The target is the bacterial ribonuclease VapC.

Target sequence: MSRLLVDTGPLVAWLDRRDQDHARVTAFLTEFRGRLSTTWPVLTEVCHLIPSHLVPRFLRWAAVAVEVHDLPATALADIAARIEKYHDLPMDLADASLVWLADRTGATDILTLDKRDFGVYRLSGGQRFHNVLASA

Starting binder sequence: MKFTAFEAFYLKNRDAIEADLDKAMEITQRKALEVRRENGNRWTEEKQELATIYQKLFQLQRYLDDIDEEYEEEEDDDDDD

Folding the sequences together gives this model.
Amino acid sequence: MSRLLVDTGPLVAWLDRRDQDHARVTAFLTEFRGRLSTTWPVLTEVCHLIPSHLVPRFLRWAAVAVEVHDLPATALADIAARIEKYHDLPMDLADASLVWLADRTGATDILTLDKRDFGVYRLSGGQRFHNVLASA
Amino acid sequence: MKFTAFEAFYLKNRDAIEADLDKAMEITQRKALEVRRENGNRWTEEKQELATIYQKLFQLQRYLDDIDEEYEEEEDDDDDD
Repeated sequence: MSRLLVDTGPLVAWLDRRDQDHARVTAFLTEFRGRLSTTWPVLTEVCHLIPSHLVPRFLRWAAVAVEVHDLPATALADIAARIEKYHDLPMDLADASLVWLADRTGATDILTLDKRDFGVYRLSGGQRFHNVLASA
Repeated sequence: MKFTAFEAFYLKNRDAIEADLDKAMEITQRKALEVRRENGNRWTEEKQELATIYQKLFQLQRYLDDIDEEYEEEEDDDDDD
């Protein structure tokens, strides 16, 4: 099964009915069948941004429904170099972790609300991300 | 504002419906832990099926929470003079 990478923004929007993107993300996730993949920095950012009472429910969902990747300490130098490369379009740790994961897995499909930044980031071989919400 | 027939039914039966939903989610999560112990990090068809089921239950839980919150908001509006 191919991987769909998932960013912080869609998960926050999915969990907040008042978010302007809530309906669009919910419709996508309702229809999507496949492997959702993300990293611990993304999960940490989601947990920071959602109401605290939802955090245990979100983590239980992720434990069942998401392929969660650890960042090994050996990845830190590569991540630092990527963040430095994109200093003019700041890449936070969660973004950098997804680029790292894309390189590790070959996955280029991403669920993100950040059309600008992920449109600019490149994998090590020069591949572009494909934002699945851009076609919806 | 008006609640649908289902929303009214849910609100009248909230404790029982929430308990049954919680139990379904617990059973699904327990099975997912068994599958993980058997297969480790492999993303199998069975894992995908459990992920799909749990996500649907989770979305239902979120939907019912929204009904609960809407009901509490209308009670607060009725209490505001």

Every structure and every verdict on binding here comes from a computed prediction of the interface, not from measurement.

What does D66S+E69K+E73Y do to the starting binder, our template? All three acidic residues, on helix 2, form salt bridges with target Arg17, and Glu73 also pairs with target Arg18.

Prediction: Modelled affinity is essentially unchanged, and the template stays. Ser66 still rests against target Arg17, while Lys69 and Tyr73 make no lasting contact, suggesting that these salt bridges are dispensable.

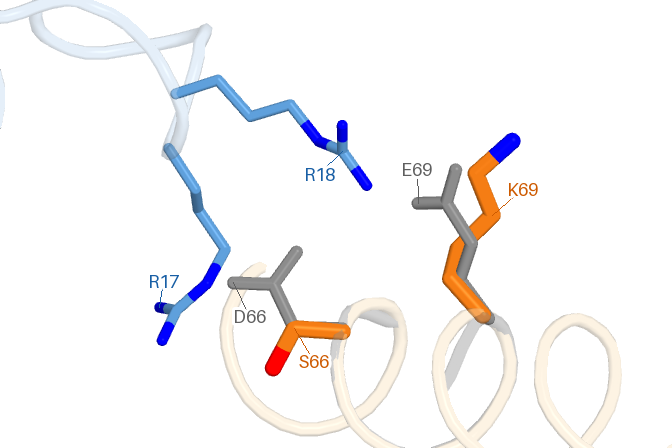
D66S+E69K near target Arg17 and Arg18, with old side chains gray, new ones orange and target residues blue. Here and below, any dashes link polar atoms that lie close in one sampled model; the description keeps to bonds found in a majority of the models.

How does Q29N+Q48D+A51L fare? Binder Gln29, on helix 1, lies against target Arg60 and Val64. On helix 2, Gln48 touches target Met1 and hydrogen-bonds to the Gly34 backbone, while Ala51 meets target Ala65.

Prediction: The candidate is expected to be a far weaker binder. It has no reliable bound position, so contacts cannot explain the loss, though leucine may be too large to replace alanine here.

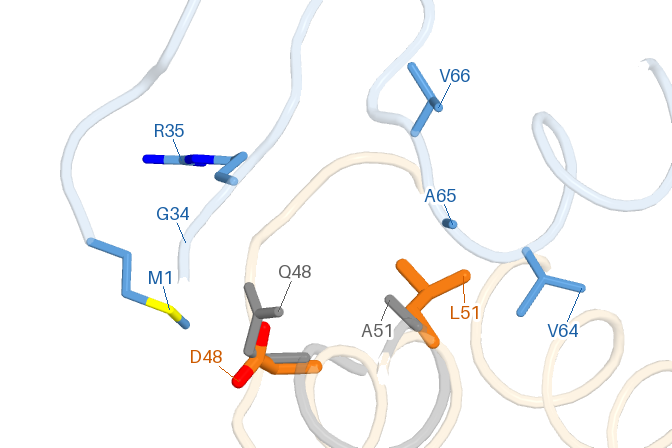
Q48D+A51L overlaid on the template's pose, near target Met1, Gly34 and Ala65.

What follows from Q29F+L60I? Binder Gln29 contacts target Arg60 and Val64, while Leu60, on helix 2, has no lasting target contact.

Prediction: Predicted affinity rises, and this candidate becomes the template. Phe29 keeps the same partners, perhaps covering their nonpolar surfaces better, and Ile60 stays off the target, though neither substitution is tested alone. Binder Glu26 now pairs with target Arg60, and binder Arg36 bonds to the target's Val66 backbone. Binder Asp66 and Glu69 lose their salt bridges.

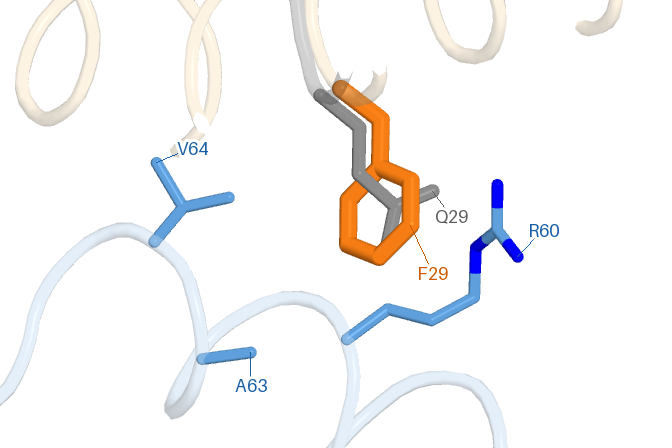
Q29F beside target Arg60, Ala63 and Val64.

What is the effect of E26D+R36K, both on helix 1? Glu26 forms a salt bridge with target Arg60, and Arg36 hydrogen-bonds to the target backbone at Ala63 and Val66.

Prediction: The candidate roughly ties in silico and is not kept. Asp26 no longer holds target Arg60, and Lys36 only grazes target Ala63, so the original interactions appear optional.

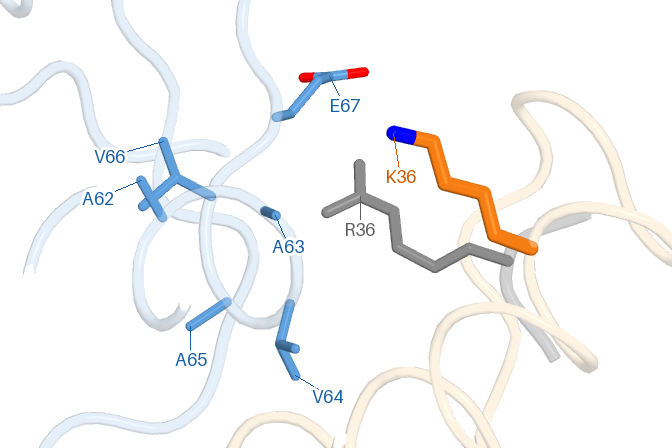
R36K beside the target stretch from Ala62 to Glu67.

How does E26D+L50Q+F58M compare? Binder Glu26 pairs with target Arg60. On helix 2, Leu50 brushes target Val64, and Phe58 nestles among target Trp14, Leu15, Arg57 and Trp61.

Prediction: Computed affinity falls sharply. Asp26 and Gln50 make no stable contact, and Met58 keeps only the two tryptophans. Since E26D was tolerated earlier, the likeliest cause is losing an aromatic ring that fills this hydrophobic patch, although L50Q may contribute.

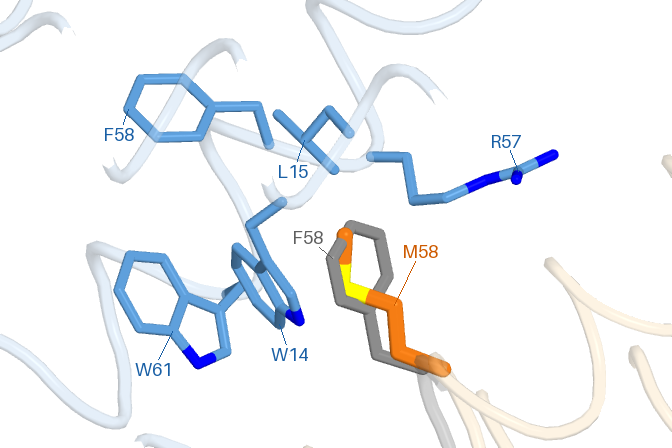
F58M among target Trp14, Leu15, Arg57, Phe58 and Trp61.

What happens with R36K+R62K? Binder Arg36 bonds to the target backbone at Ala63 and Val66. Arg62, on helix 2, bonds to the target's Leu15 backbone and leans on its Leu54.

Prediction: Expected binding holds level, and the template remains. Lys36 retains the bond to target Ala63, while Lys62 keeps both of arginine's partners. Another long, positive hydrogen-bond donor seems to serve at either site.

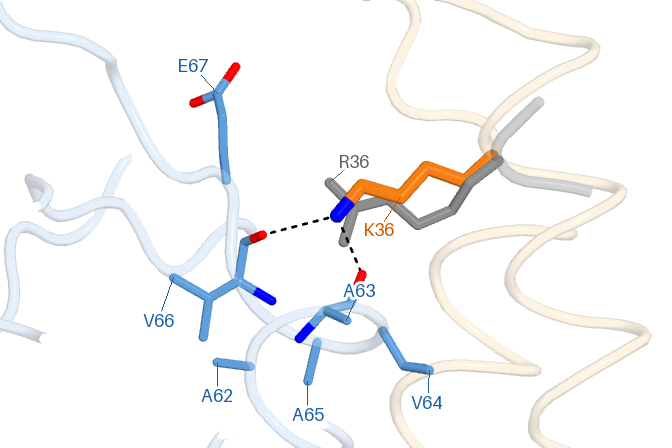
R36K near target Ala63, Val66 and their neighbors.

Where does Q55Y+Q59F lead? On binder helix 2, Gln55 sits against target Trp14 and Trp61, hydrogen-bonding to Trp61 and the Leu29 backbone. Binder Gln59 touches target Trp14 and bonds to Thr30.

Prediction: The pair is predicted to diminish binding. Tyr55 contacts target Trp14 and Leu29 and bonds to Thr30, while Phe59 shifts to target Thr26. Losing Gln55's bonds plausibly matters, since its amide can donate to a backbone carbonyl while accepting from tryptophan.

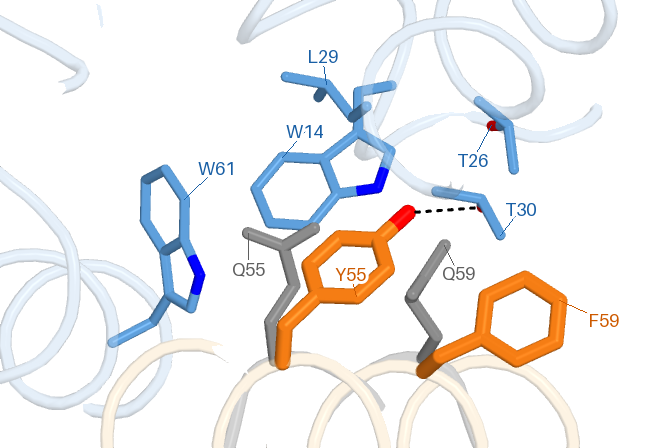
Q55Y+Q59F near target Trp14, Thr26, Leu29, Thr30 and Trp61.

What comes of E45V+Q59H+R62L? Binder Glu45, early in helix 2, has no regular target partner. Gln59 engages target Trp14 and Thr30, and Arg62 engages target Leu15 and Leu54.

Prediction: This candidate underperforms in silico by a wide margin. Val45 stays off the target, His59 bonds to target Trp14 instead of Thr30, and Leu62 touches target Leu15 without a hydrogen bond. Leucine's side chain cannot satisfy a backbone carbonyl, which may be part of the cost.

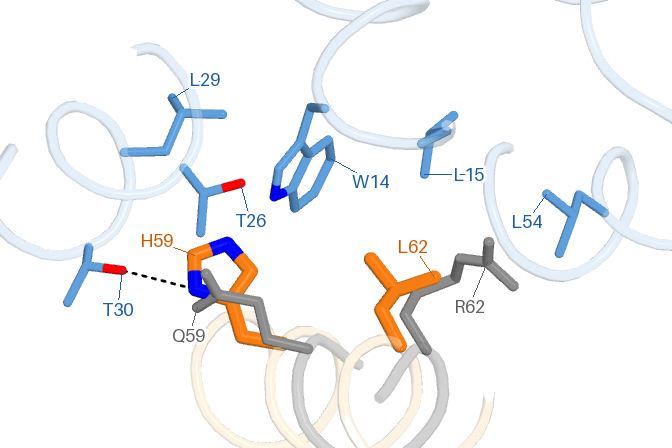
Q59H+R62L near target Trp14, Leu15, Thr30 and Leu54.

How does the template respond to F29R+Q55H? Its Phe29 covers target Arg60 and Val64, and its Gln55 bonds to target Leu29 and Trp61.

Prediction: The result is predicted to bind worse. Arg29 keeps the same neighbors but brings a positive charge close to target Arg60, which loses its salt bridge to binder Glu26. His55 bonds to target Trp61 but no longer to Leu29. Repulsion, the missing bond or both could be responsible.

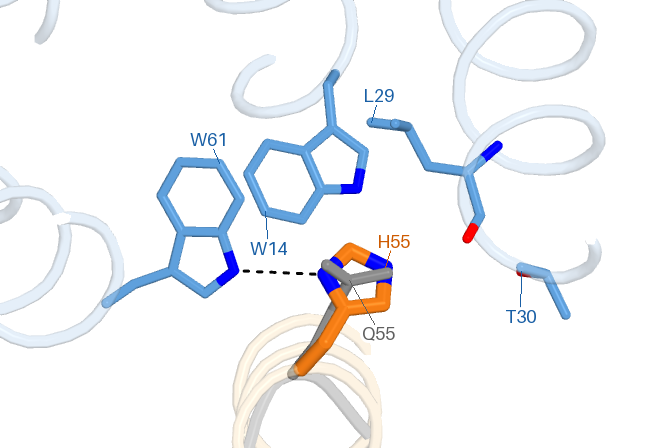
Q55H among target Trp14, Leu29, Thr30 and Trp61.

What about R62Q+D66F? Binder Arg62 bonds to the target's Leu15 backbone and touches its Leu54, while binder Asp66 rests on target Arg17.

Prediction: Little changes in modelled affinity, so the template stands. Gln62 bonds to the target's Trp14 backbone instead, and Phe66 lies against target Arg17 and His22. Position 62 may not need a charge, unless the added packing masks a loss.

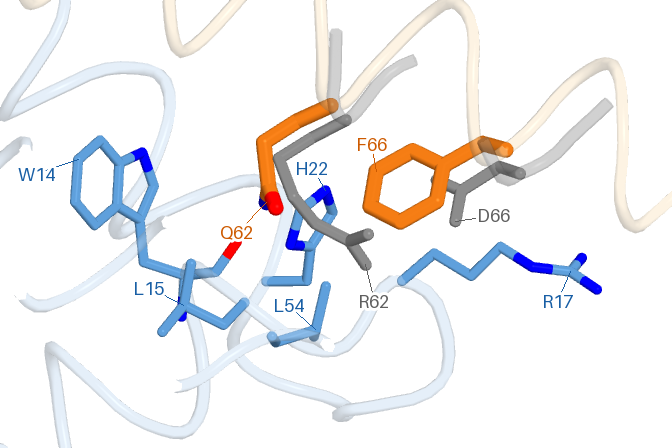
R62Q+D66F near target Trp14, Leu15, Arg17 and His22.

What results from E26W+E45R+D65N? Binder Glu26 pairs with target Arg60, Glu45 has no steady partner, and Asp65, on helix 2, forms a salt bridge with target Arg57.

Prediction: A weaker binder is expected. Trp26 lies on target Arg60, Arg45 finds no partner, Asn65 only skims target Arg57, and binder Arg36 loses its backbone bonds. Because an earlier candidate gave up the Glu26 and Arg36 interactions harmlessly, suspicion falls on neutralizing Asp65, though tryptophan's bulk could also matter.

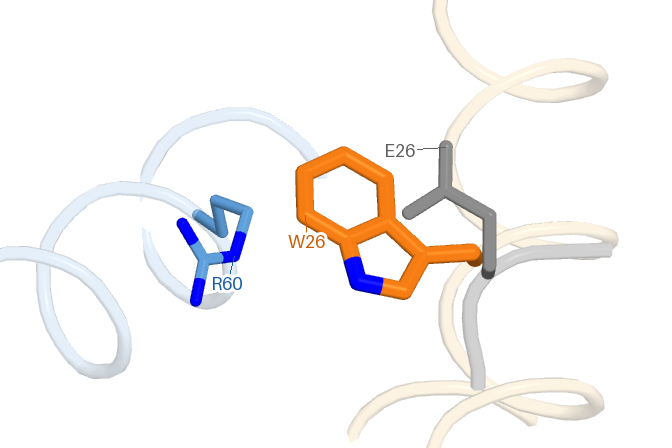
E26W beside target Arg60.

How does L50T+Q59M perform? Binder Leu50 lightly touches target Val64, and Gln59 contacts target Trp14 and bonds to Thr30.

Prediction: It is predicted to bind about as well as the template, which is retained. Thr50 has no lasting contact, and Met59 still lies against target Trp14. The bond to target Thr30 seems expendable when that packing survives.

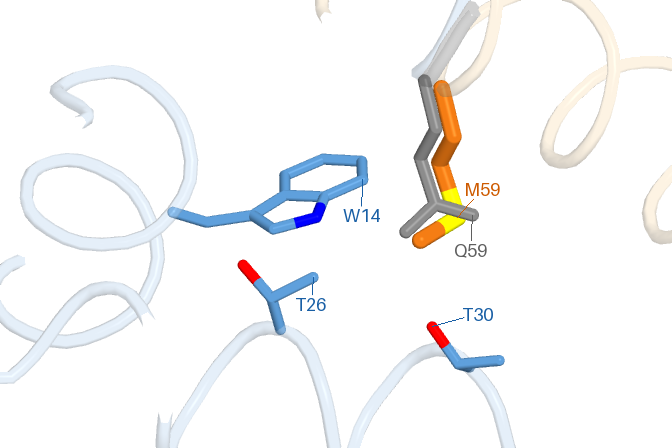
Q59M near target Trp14, Thr26 and Thr30.

What does A32K+E45S+D66P bring? Ala32, on binder helix 1, sits against target Val64, Glu45 lacks a regular contact, and Asp66 touches target Arg17.

Prediction: Predicted affinity falls steeply, despite new hydrogen bonds. Lys32 bonds to the target backbone at Ala63 and Val64, Ser45 grazes target Met1, and Pro66's backbone bonds to target Arg17. However, binder Arg36 loses its backbone bonds, Glu73 loses target Arg18, and Arg62 nears the like charge of target Arg17. Lysine may crowd a tight site, or proline may distort helix 2.

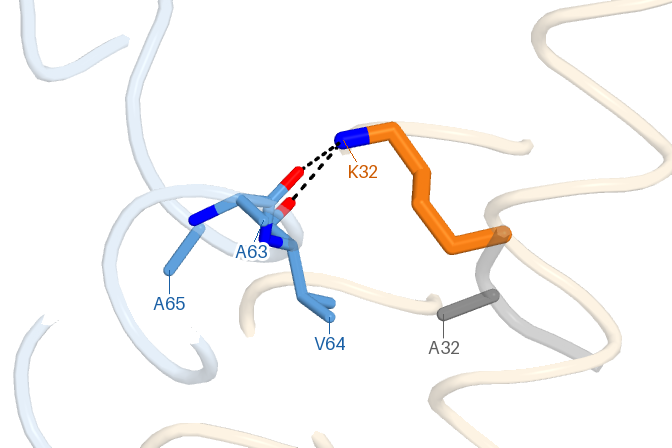
A32K beside target Ala63, Val64 and Ala65.

What is the outcome of L50F+K56R+D66E, all on helix 2? Leu50 and Lys56 make glancing contact with target Val64 and Thr30, respectively, and Asp66 rests on target Arg17.

Prediction: Together they are predicted to boost binding, and the candidate becomes the template. Phe50 and Arg56 remain marginal contacts, while Glu66 bonds to the target's Arg17 backbone despite approaching its negative Asp16. Binder Glu7 gains a salt bridge to target Arg17, and binder Phe58 reaches the target's own Phe58. Glutamate's longer reach may help, but the credit cannot be divided.

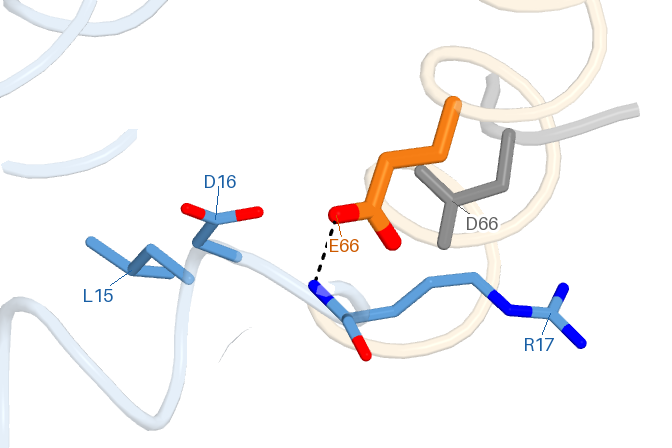
D66E beside target Leu15, Asp16 and Arg17.

How does R36K+Q55H+R62Q measure up? The original residues all hydrogen-bond to the target: Arg36 to its Ala63 and Val66, Gln55 to its Leu29 and Trp61, and Arg62 to its Leu15.

Prediction: In silico, it underperforms. Lys36 and His55 preserve their bonds, but Gln62 only brushes target Trp14 and Leu15, and binder Glu7 loses its salt bridge. Unlike the earlier Gln62, this one finds no replacement backbone bond, which may matter. Histidine may also fit less well than its contacts suggest.

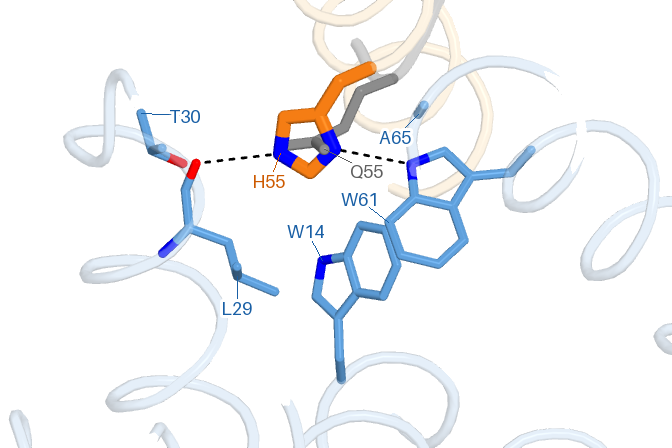
Q55H near target Trp14, Leu29, Trp61 and Ala65.

What happens under Q55N+Q61D+R62S, all on helix 2? Gln55 bonds to target Leu29 and Trp61, Gln61 lies against target Arg57, and Arg62 engages target Leu15 and Leu54.

Prediction: Modelled affinity falls. Asn55 keeps only the bond to target Trp61, while target Arg57 gains a salt bridge from Asp61 and a hydrogen bond from Ser62. The shorter side chains at 55 and 62 probably cannot reach the target backbone, and the new contacts apparently do not compensate.

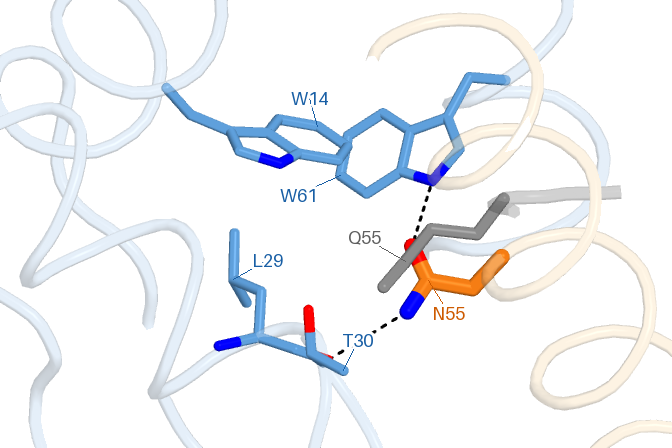
Q55N among target Trp14, Leu29, Thr30 and Trp61.

What does R36K+Y54F do? Binder Arg36 bonds to the target backbone at Ala63 and Val66, and Tyr54, on helix 2, lies against target Arg60, Trp61 and Val64.

Prediction: The candidate is predicted to bind much worse. Lys36 keeps its bonds, while Phe54 retains target Trp61 and Val64 but loses Arg60. Binder Asp65 also loses a bond to target His53. R36K was tolerated on the previous template, so the missing tyrosine hydroxyl is the likelier cause, perhaps because a polar tip suits the neighboring arginine.

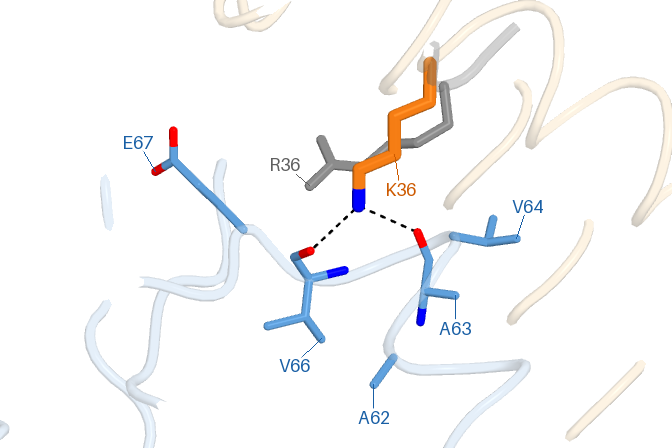
R36K near target Ala63, Val64 and Val66.

The best design overall carries Q29F+L50F+K56R+L60I+D66E and is expected to be a stronger binder than the start.

Final sequence: MKFTAFEAFYLKNRDAIEADLDKAMEITFRKALEVRRENGNRWTEEKQEFATIYQRLFQIQRYLDEIDEEYEEEEDDDDDD

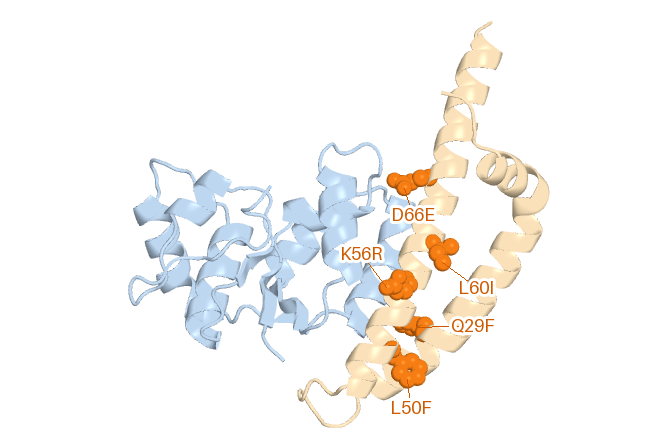
The final complex, with the target pale blue, the binder pale orange and side chains that differ from the start as orange spheres.

The predictions favor a binder whose helix 2 covers the target's Trp14 and Trp61 with aromatic rings flanked by hydrogen-bonding groups. Because substitutions come in groups, each preference is an inference. On the binder, the central choices appear to be phenylalanine at 58, tyrosine at 54 and glutamine at 55. Position 62 favors a donor long enough to reach the target backbone near Leu15, and 65 an acid facing target Arg57. Around target Val64 and Ala65, the models favor phenylalanine at binder position 29 and small residues at 32 and 51. Position 59 accepts glutamine or methionine, and 66 tolerates several side chains, with glutamate in the best design. The salt bridges from binder positions 26, 69 and 73 look optional.

The predictions argue against removing the ring at 58 or the hydroxyl at 54, replacing Gln55, or putting a short or nonpolar side chain at 62. They also discourage a positive charge at 29 beside target Arg60, bulk at 32 or 51, and proline at 66.